# A nanobody against an archaeal ATP-cone protein

The starting design was a 125-residue nanobody directed at an ATP-cone domain-containing protein from Archaea.

Target sequence: MVLIVKRKGHKEKFDEKKAYASCYYAARNCHYSEQKSEKIASAALSKLKSWLKGKNEIDSAELFQFIAKQLKQIDKDAGFMYETHRDIN

Starting nanobody: QVQLVESGGGLVQAGGSLRLACIASGRTLSRFLMAWFRQAPGKEREFVAAIRWSSGRTYYGESVKGRFTISRDNAKNTVYLQMNRLKPEDTAVYFCAAIELSSSGSYPGPPKIFWGQGTQVTVSS

Backbone model:
């Protein structure tokens, strides 16, 4: 199980359903079909799960950057839409 | 509630220019991604350009990159789309969208999207 270390040191468990959903929303914000959005999110999640193998902890910023990078490689617009969430807190 | 009022559409010859405006009211835009989408008859609505209100960071769909410029005027709560070197395939209804960004823990959350009424752009050959 992978833990996410947040800015103030709090930890949360990595939740792949939430990670998938966030990638899916980024694609839907491009007004892509449900089918295309599912393909993009599945591809991003696959890359993310591979990257997490052997890790116990990751920073929340590191997680965000990795997902944004993978989405940009898969679909530039979806990657941008995901990135727009940087700094909303 | 966010209300969006678009203007600036019309008929223009290929190679010409138009400037669309979208005036937002009802809420502050600091957590919004402001965007333009377009929809031609019989086609899916497609992304054109966006600007993150807080940072001013912009992004463009590949078909319009280099020809269209999105910008904002903070004082007027207005987003602009400058469309240059227009082509017949740019013919569409252009919609302004305000996408309210959210997060759930470390994850971007579901957005809430407010749409304008649309403004017609027709590019004749």

Numbering runs sequentially along each chain, without an antibody scheme. All structures and outcomes here are model predictions, untested by experiment.

The nanobody's CDR3 loop lay across target helices bearing Ala19, Ser22, Tyr25 and His85. CDR1 and CDR2 met the target's C-terminal stretch, while the framework rested against target Cys30, His31, Asp77 and Met81. Each change was made on the parent, meaning the best design up to that point.

## Tyrosine 107 to lysine

Changing tyrosine 107 to lysine appeared highly detrimental to predicted binding. This CDR3 tyrosine had packed against target Asp15, Lys18 and Ala19 and hydrogen-bonded to the Asp15 backbone. Lysine gave no reliable pose, perhaps because a flexible, charged chain could not replace the broad ring.

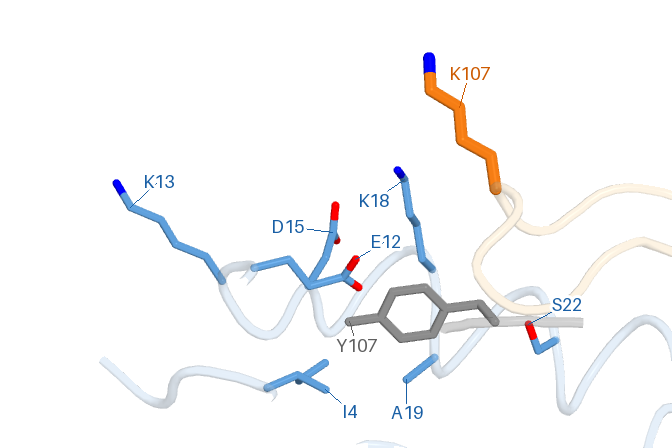
Tyrosine 107 (gray) to lysine (orange), laid onto the parent's pose, with target residues including Asp15, Lys18 and Ala19 in blue. In every panel, a dashed line is a polar contact in that particular model; the text goes by what most predictions agree on, which may be fewer bonds.

## Leucine 101 to isoleucine

The predicted affinity of the leucine 101 to isoleucine variant came out far behind the parent's. In CDR3, leucine had rested on target Thr84, His85 and Ile88. Isoleucine lost Thr84, and the salt bridge from binder Arg57 to target Glu83 also disappeared. Branching nearer the backbone may have spoiled the fit.

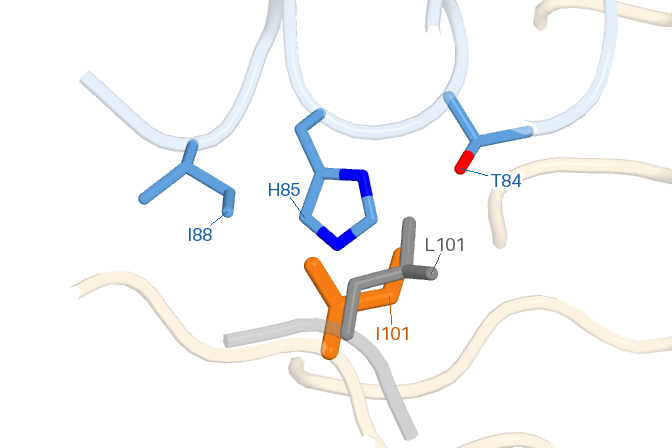
Leucine 101 to isoleucine, with target Thr84, His85 and Ile88.

## Serine 103 to asparagine

Carrying the serine 103 to asparagine change, the binder was expected to attach more firmly. The CDR3 serine had only grazed target Ile88, whereas asparagine packed against it, probably thanks to its longer reach. This design became the parent.

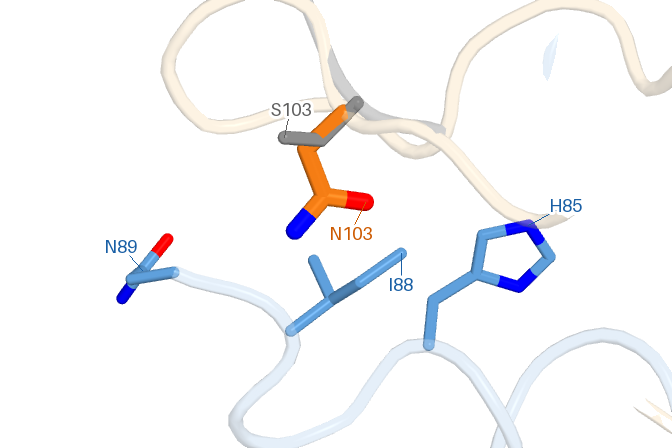
Serine 103 to asparagine, with target His85, Ile88 and Asn89.

## Glycine 109 to proline

Changing glycine 109 to proline appeared very damaging to modelled binding. This CDR3 glycine had just brushed target Tyr25 and His85, and the variant had no dependable pose. Proline's ring may have ruled out a backbone shape the loop needed.

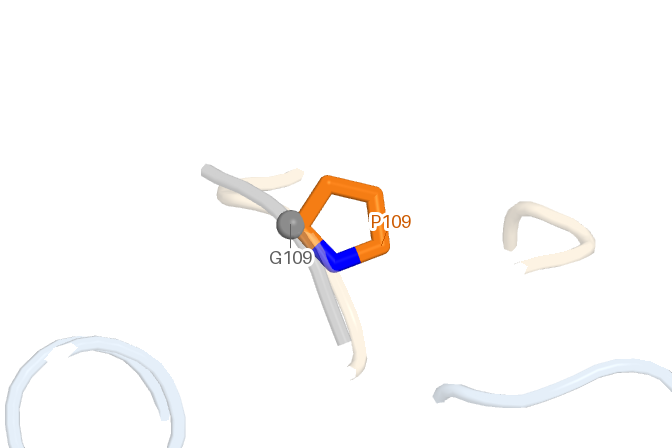
Glycine 109 to proline, with no target residue near enough to draw.

## Leucine 101 to lysine

The computed affinity of the leucine 101 to lysine variant fell well short of the parent's. No convincing pose replaced leucine's packing on target Thr84, His85 and Ile88. Together with isoleucine, this suggested that the site favored leucine's particular shape as well as its nonpolar character.

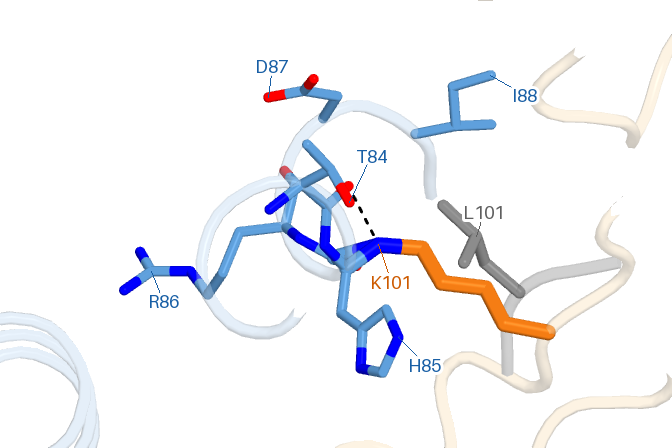
Leucine 101 to lysine, with target Thr84 through Ile88.

## Tyrosine 107 to glycine

With tyrosine 107 changed to glycine, the binder was predicted to hold far less firmly. The parent's ring covered target Ile4, Asp15, Lys18 and Ala19, and its hydroxyl could hydrogen-bond. Glycine offered neither feature, which likely explained why no trustworthy pose emerged.

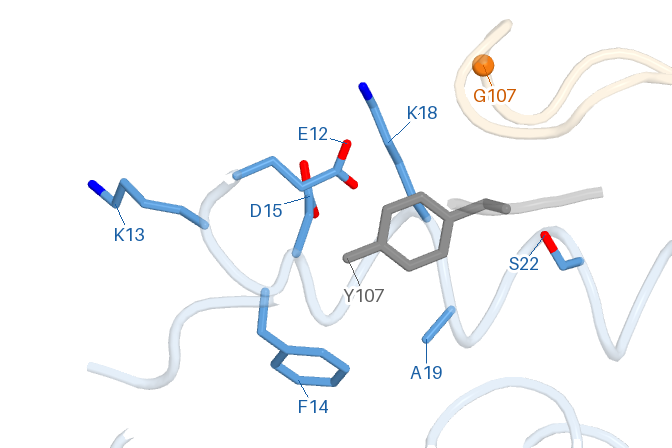
Tyrosine 107 to glycine, laid onto the parent's pose near target Asp15, Lys18 and Ala19.

## Arginine 57 to asparagine

Changing arginine 57 to asparagine appeared strongly unfavorable for predicted binding. In this parent, the CDR2 arginine made only glancing contact with target Glu83, yet the variant could not be placed reliably. Losing a positive charge near the glutamate may have mattered, but the contacts did not explain so large a drop.

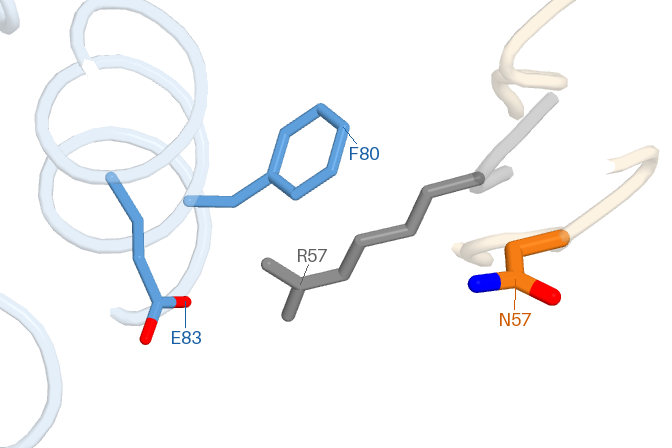
Arginine 57 to asparagine, with target Phe80 and Glu83.

## Tyrosine 107 to serine

The modelled affinity of the tyrosine 107 to serine variant trailed the parent's by a wide margin, and its pose was uncertain. Serine kept a hydroxyl, but was presumably too short to reach the target's Asp15 backbone or cover Ile4, Lys18 and Ala19 as tyrosine had.

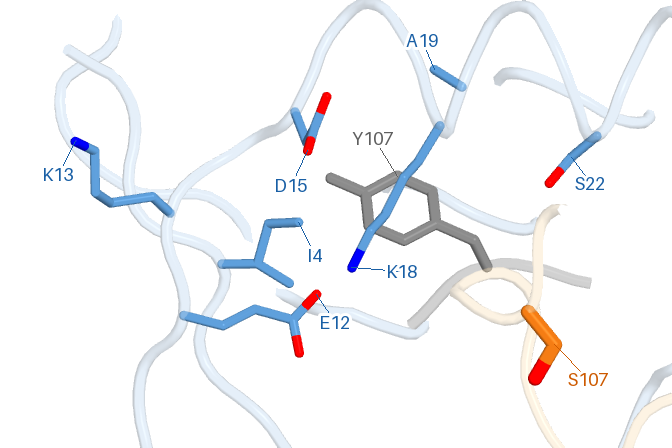
Tyrosine 107 to serine, laid onto the parent's pose near target Ile4, Asp15, Lys18 and Ala19.

## Serine 104 to asparagine

Carrying the serine 104 to asparagine change, the binder was expected to attach about as firmly as before. A faint CDR3 contact with target Lys18 became a packing contact, but leaning on a flexible lysine may have been worth little. The change was not kept.

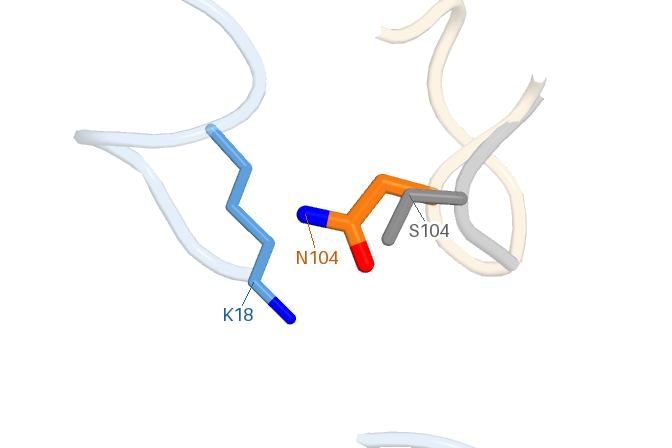
Serine 104 to asparagine, with target Lys18.

## Serine 106 to asparagine

Changing serine 106 to asparagine appeared severely detrimental to computed binding. The CDR3 serine had sat against target Ile4 and hydrogen-bonded to Glu12 through both backbone and side chain. Asparagine yielded no credible pose, possibly because its larger amide disturbed that close arrangement.

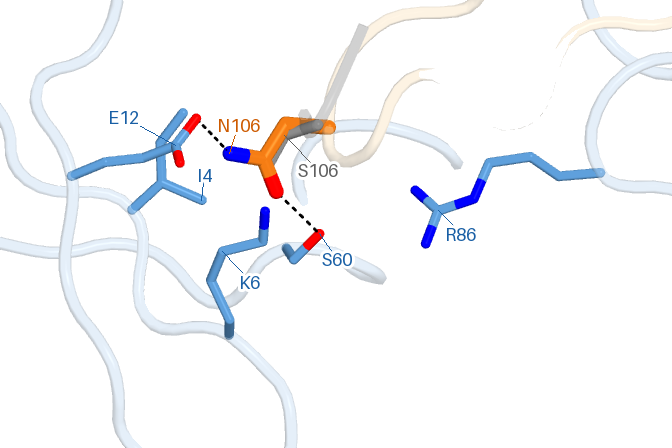
Serine 106 to asparagine, with target residues including Ile4, Lys6 and Glu12.

## Glycine 109 to arginine

The predicted affinity of the glycine 109 to arginine variant came out far below the parent's, with no settled pose. Glycine's light contact with target Tyr25 and His85 evidently did not signal spare room. As with proline, added bulk or restricted backbone freedom could have been responsible.

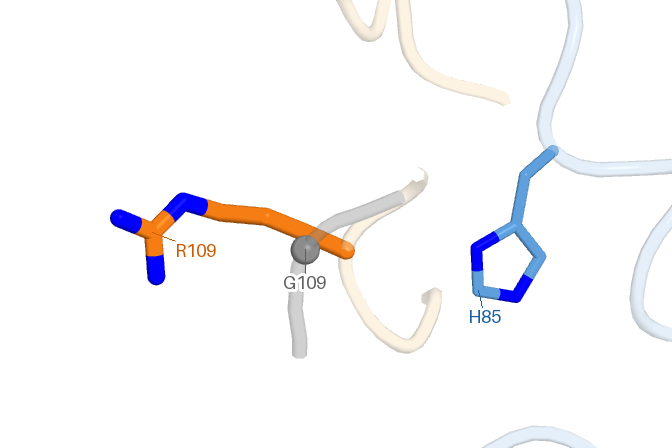
Glycine 109 to arginine, with target His85.

## Proline 110 to leucine

With proline 110 changed to leucine, the binder was predicted to attach much more weakly. Proline had lain against target Tyr25, a common pairing of rings, and probably also stiffened CDR3. Leucine, although nonpolar, produced no reliable pose.

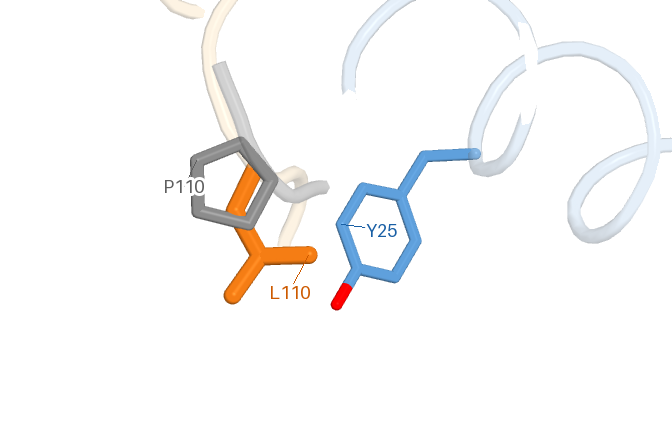
Proline 110 to leucine, with target Tyr25.

## Alanine 50 to proline

Changing alanine 50 to proline appeared very harmful to modelled binding and left the pose in doubt. Alanine, at the start of CDR2, had no lasting target contact to lose. Proline lacks a backbone amide hydrogen and may instead have distorted the nanobody's own strand.

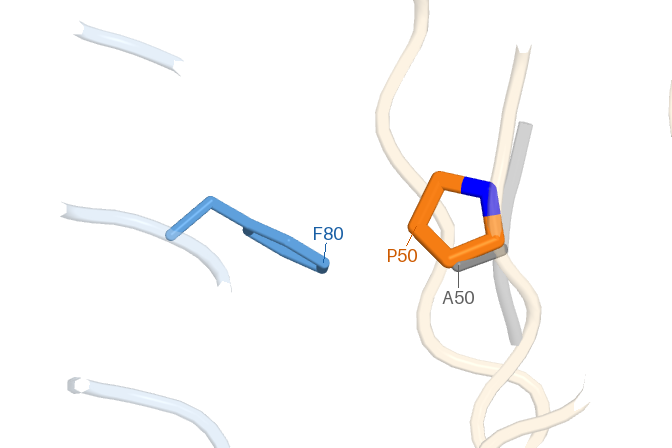
Alanine 50 to proline, with target Phe80.

## Isoleucine 99 to arginine

The predicted affinity of the isoleucine 99 to arginine variant came out ahead of the parent's. The CDR3 isoleucine had scarcely reached target Asn29. Arginine packed on target Met81 and hydrogen-bonded to the backbones of Met81 and Thr84 and to the Thr84 side chain. Its long, donor-rich side chain seemed well suited to the carbonyls near this helix's end.

The pose also shifted. Binder Arg31 gained a salt bridge to target Asp87, and binder Glu44 packed on target Tyr32. Binder Phe37 traded target His31 for Met81, while binder Leu33 and Phe47 lost target Thr84 and Met81, respectively. The gain may therefore have come partly from this reseating. This design became the parent.

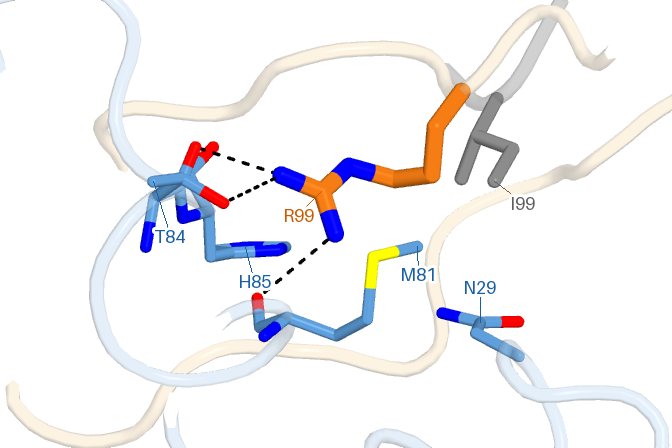
Isoleucine 99 to arginine, with target Asn29, Met81, Thr84 and His85.

## Glycine 109 to aspartate

Carrying the glycine 109 to aspartate change, the binder was expected to grip far less firmly. In the shifted parent, the glycine backbone hydrogen-bonded to target His85. Aspartate gave no dependable pose. Since arginine had also fared badly, crowding or backbone strain seemed likelier than the sign of the charge.

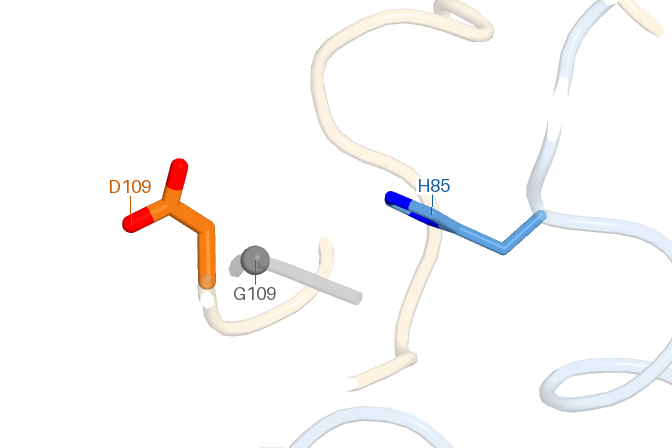
Glycine 109 to aspartate, laid onto the parent's pose beside target His85.

## Glycine 109 to proline, alongside Arg99

Changing glycine 109 to proline in this parent appeared highly detrimental to predicted binding. Glycine's backbone bond to target His85 vanished, and proline made no persistent contact. Binder Ser102 also left His85, and binder Asn103 lost its packing and hydrogen bond with target Asp87, suggesting that the disturbance spread along CDR3.

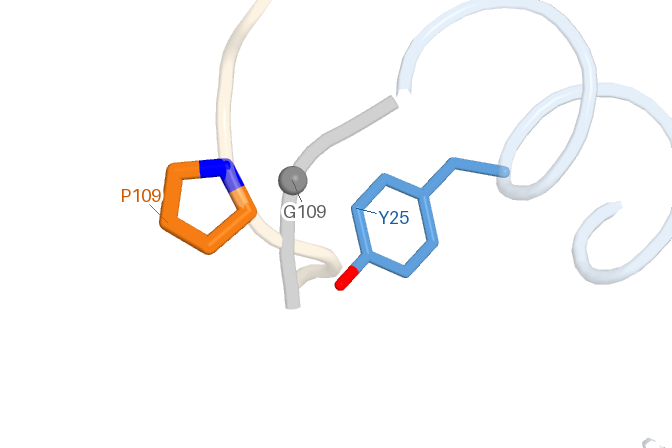
Glycine 109 to proline, with the parent laid onto the new pose near target Tyr25.

## Arginine 52 to aspartate

The computed affinity of the arginine 52 to aspartate variant came out far behind the parent's, without a convincing pose. The CDR2 arginine had hydrogen-bonded to the backbones of target Thr84, Arg86 and Asn89 and packed on Asn89. Short, negative aspartate could not donate those bonds and was probably repelled by the carbonyl oxygens.

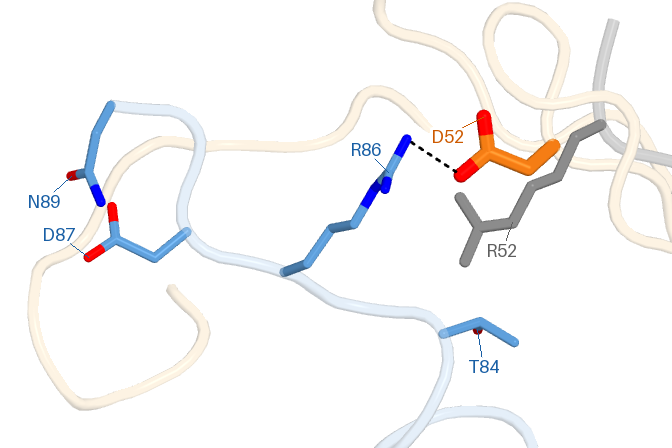
Arginine 52 to aspartate, with target Thr84, Arg86, Asp87 and Asn89.

## Serine 103 to asparagine with isoleucine 99 to arginine

The best design carried these two changes. It was predicted to bind far better than the start, with a confidently modelled interface.

Final nanobody: QVQLVESGGGLVQAGGSLRLACIASGRTLSRFLMAWFRQAPGKEREFVAAIRWSSGRTYYGESVKGRFTISRDNAKNTVYLQMNRLKPEDTAVYFCAARELSNSGSYPGPPKIFWGQGTQVTVSS

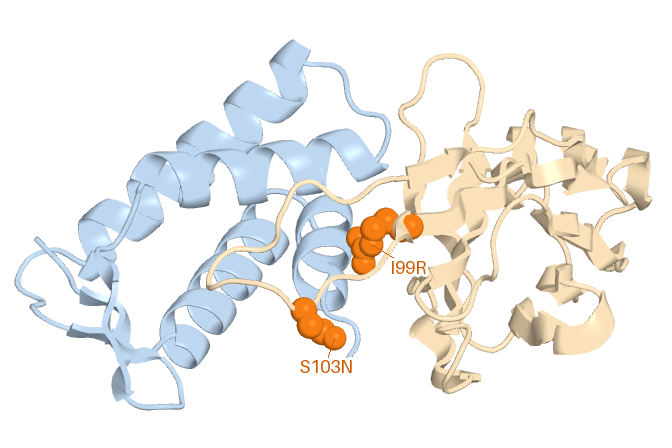
The final complex, with the target in pale blue, the binder in pale orange and the changed side chains as orange spheres.

## What the target wants from a binder

The predictions favored hydrogen-bond donors facing the target's C-terminal backbone. Arginines at binder positions 52 and 99 filled this role between target Met81 and Asn89, and binder Asn103 ended up bonding to the Asp87 backbone.

Within the binder's CDR3, they favored an aromatic tyrosine at 107 over target Ile4, Asp15, Lys18 and Ala19, and a small serine at 106 beside target Glu12. They also favored glycine at 109 next to target His85, proline at 110 on target Tyr25, and leucine at 101, which finished against target Arg86 and Asp87 but was varied only before the pose shifted. Binder framework residues Phe37, Phe47 and Trp115 supplied further packing, though they were never changed.

The changes to avoid, by these predictions, were removing the ring at binder position 107, enlarging 106, adding a side chain at 109, or putting an acid at 52 or proline at 50. Replacing binder Leu101, Pro110 or Arg57 was also disfavored. Sparse contact alone did not mark a position as free to change: 99 and 103 had room to improve and 104 tolerated asparagine, but 50, 57 and 109 accepted none of the replacements tried.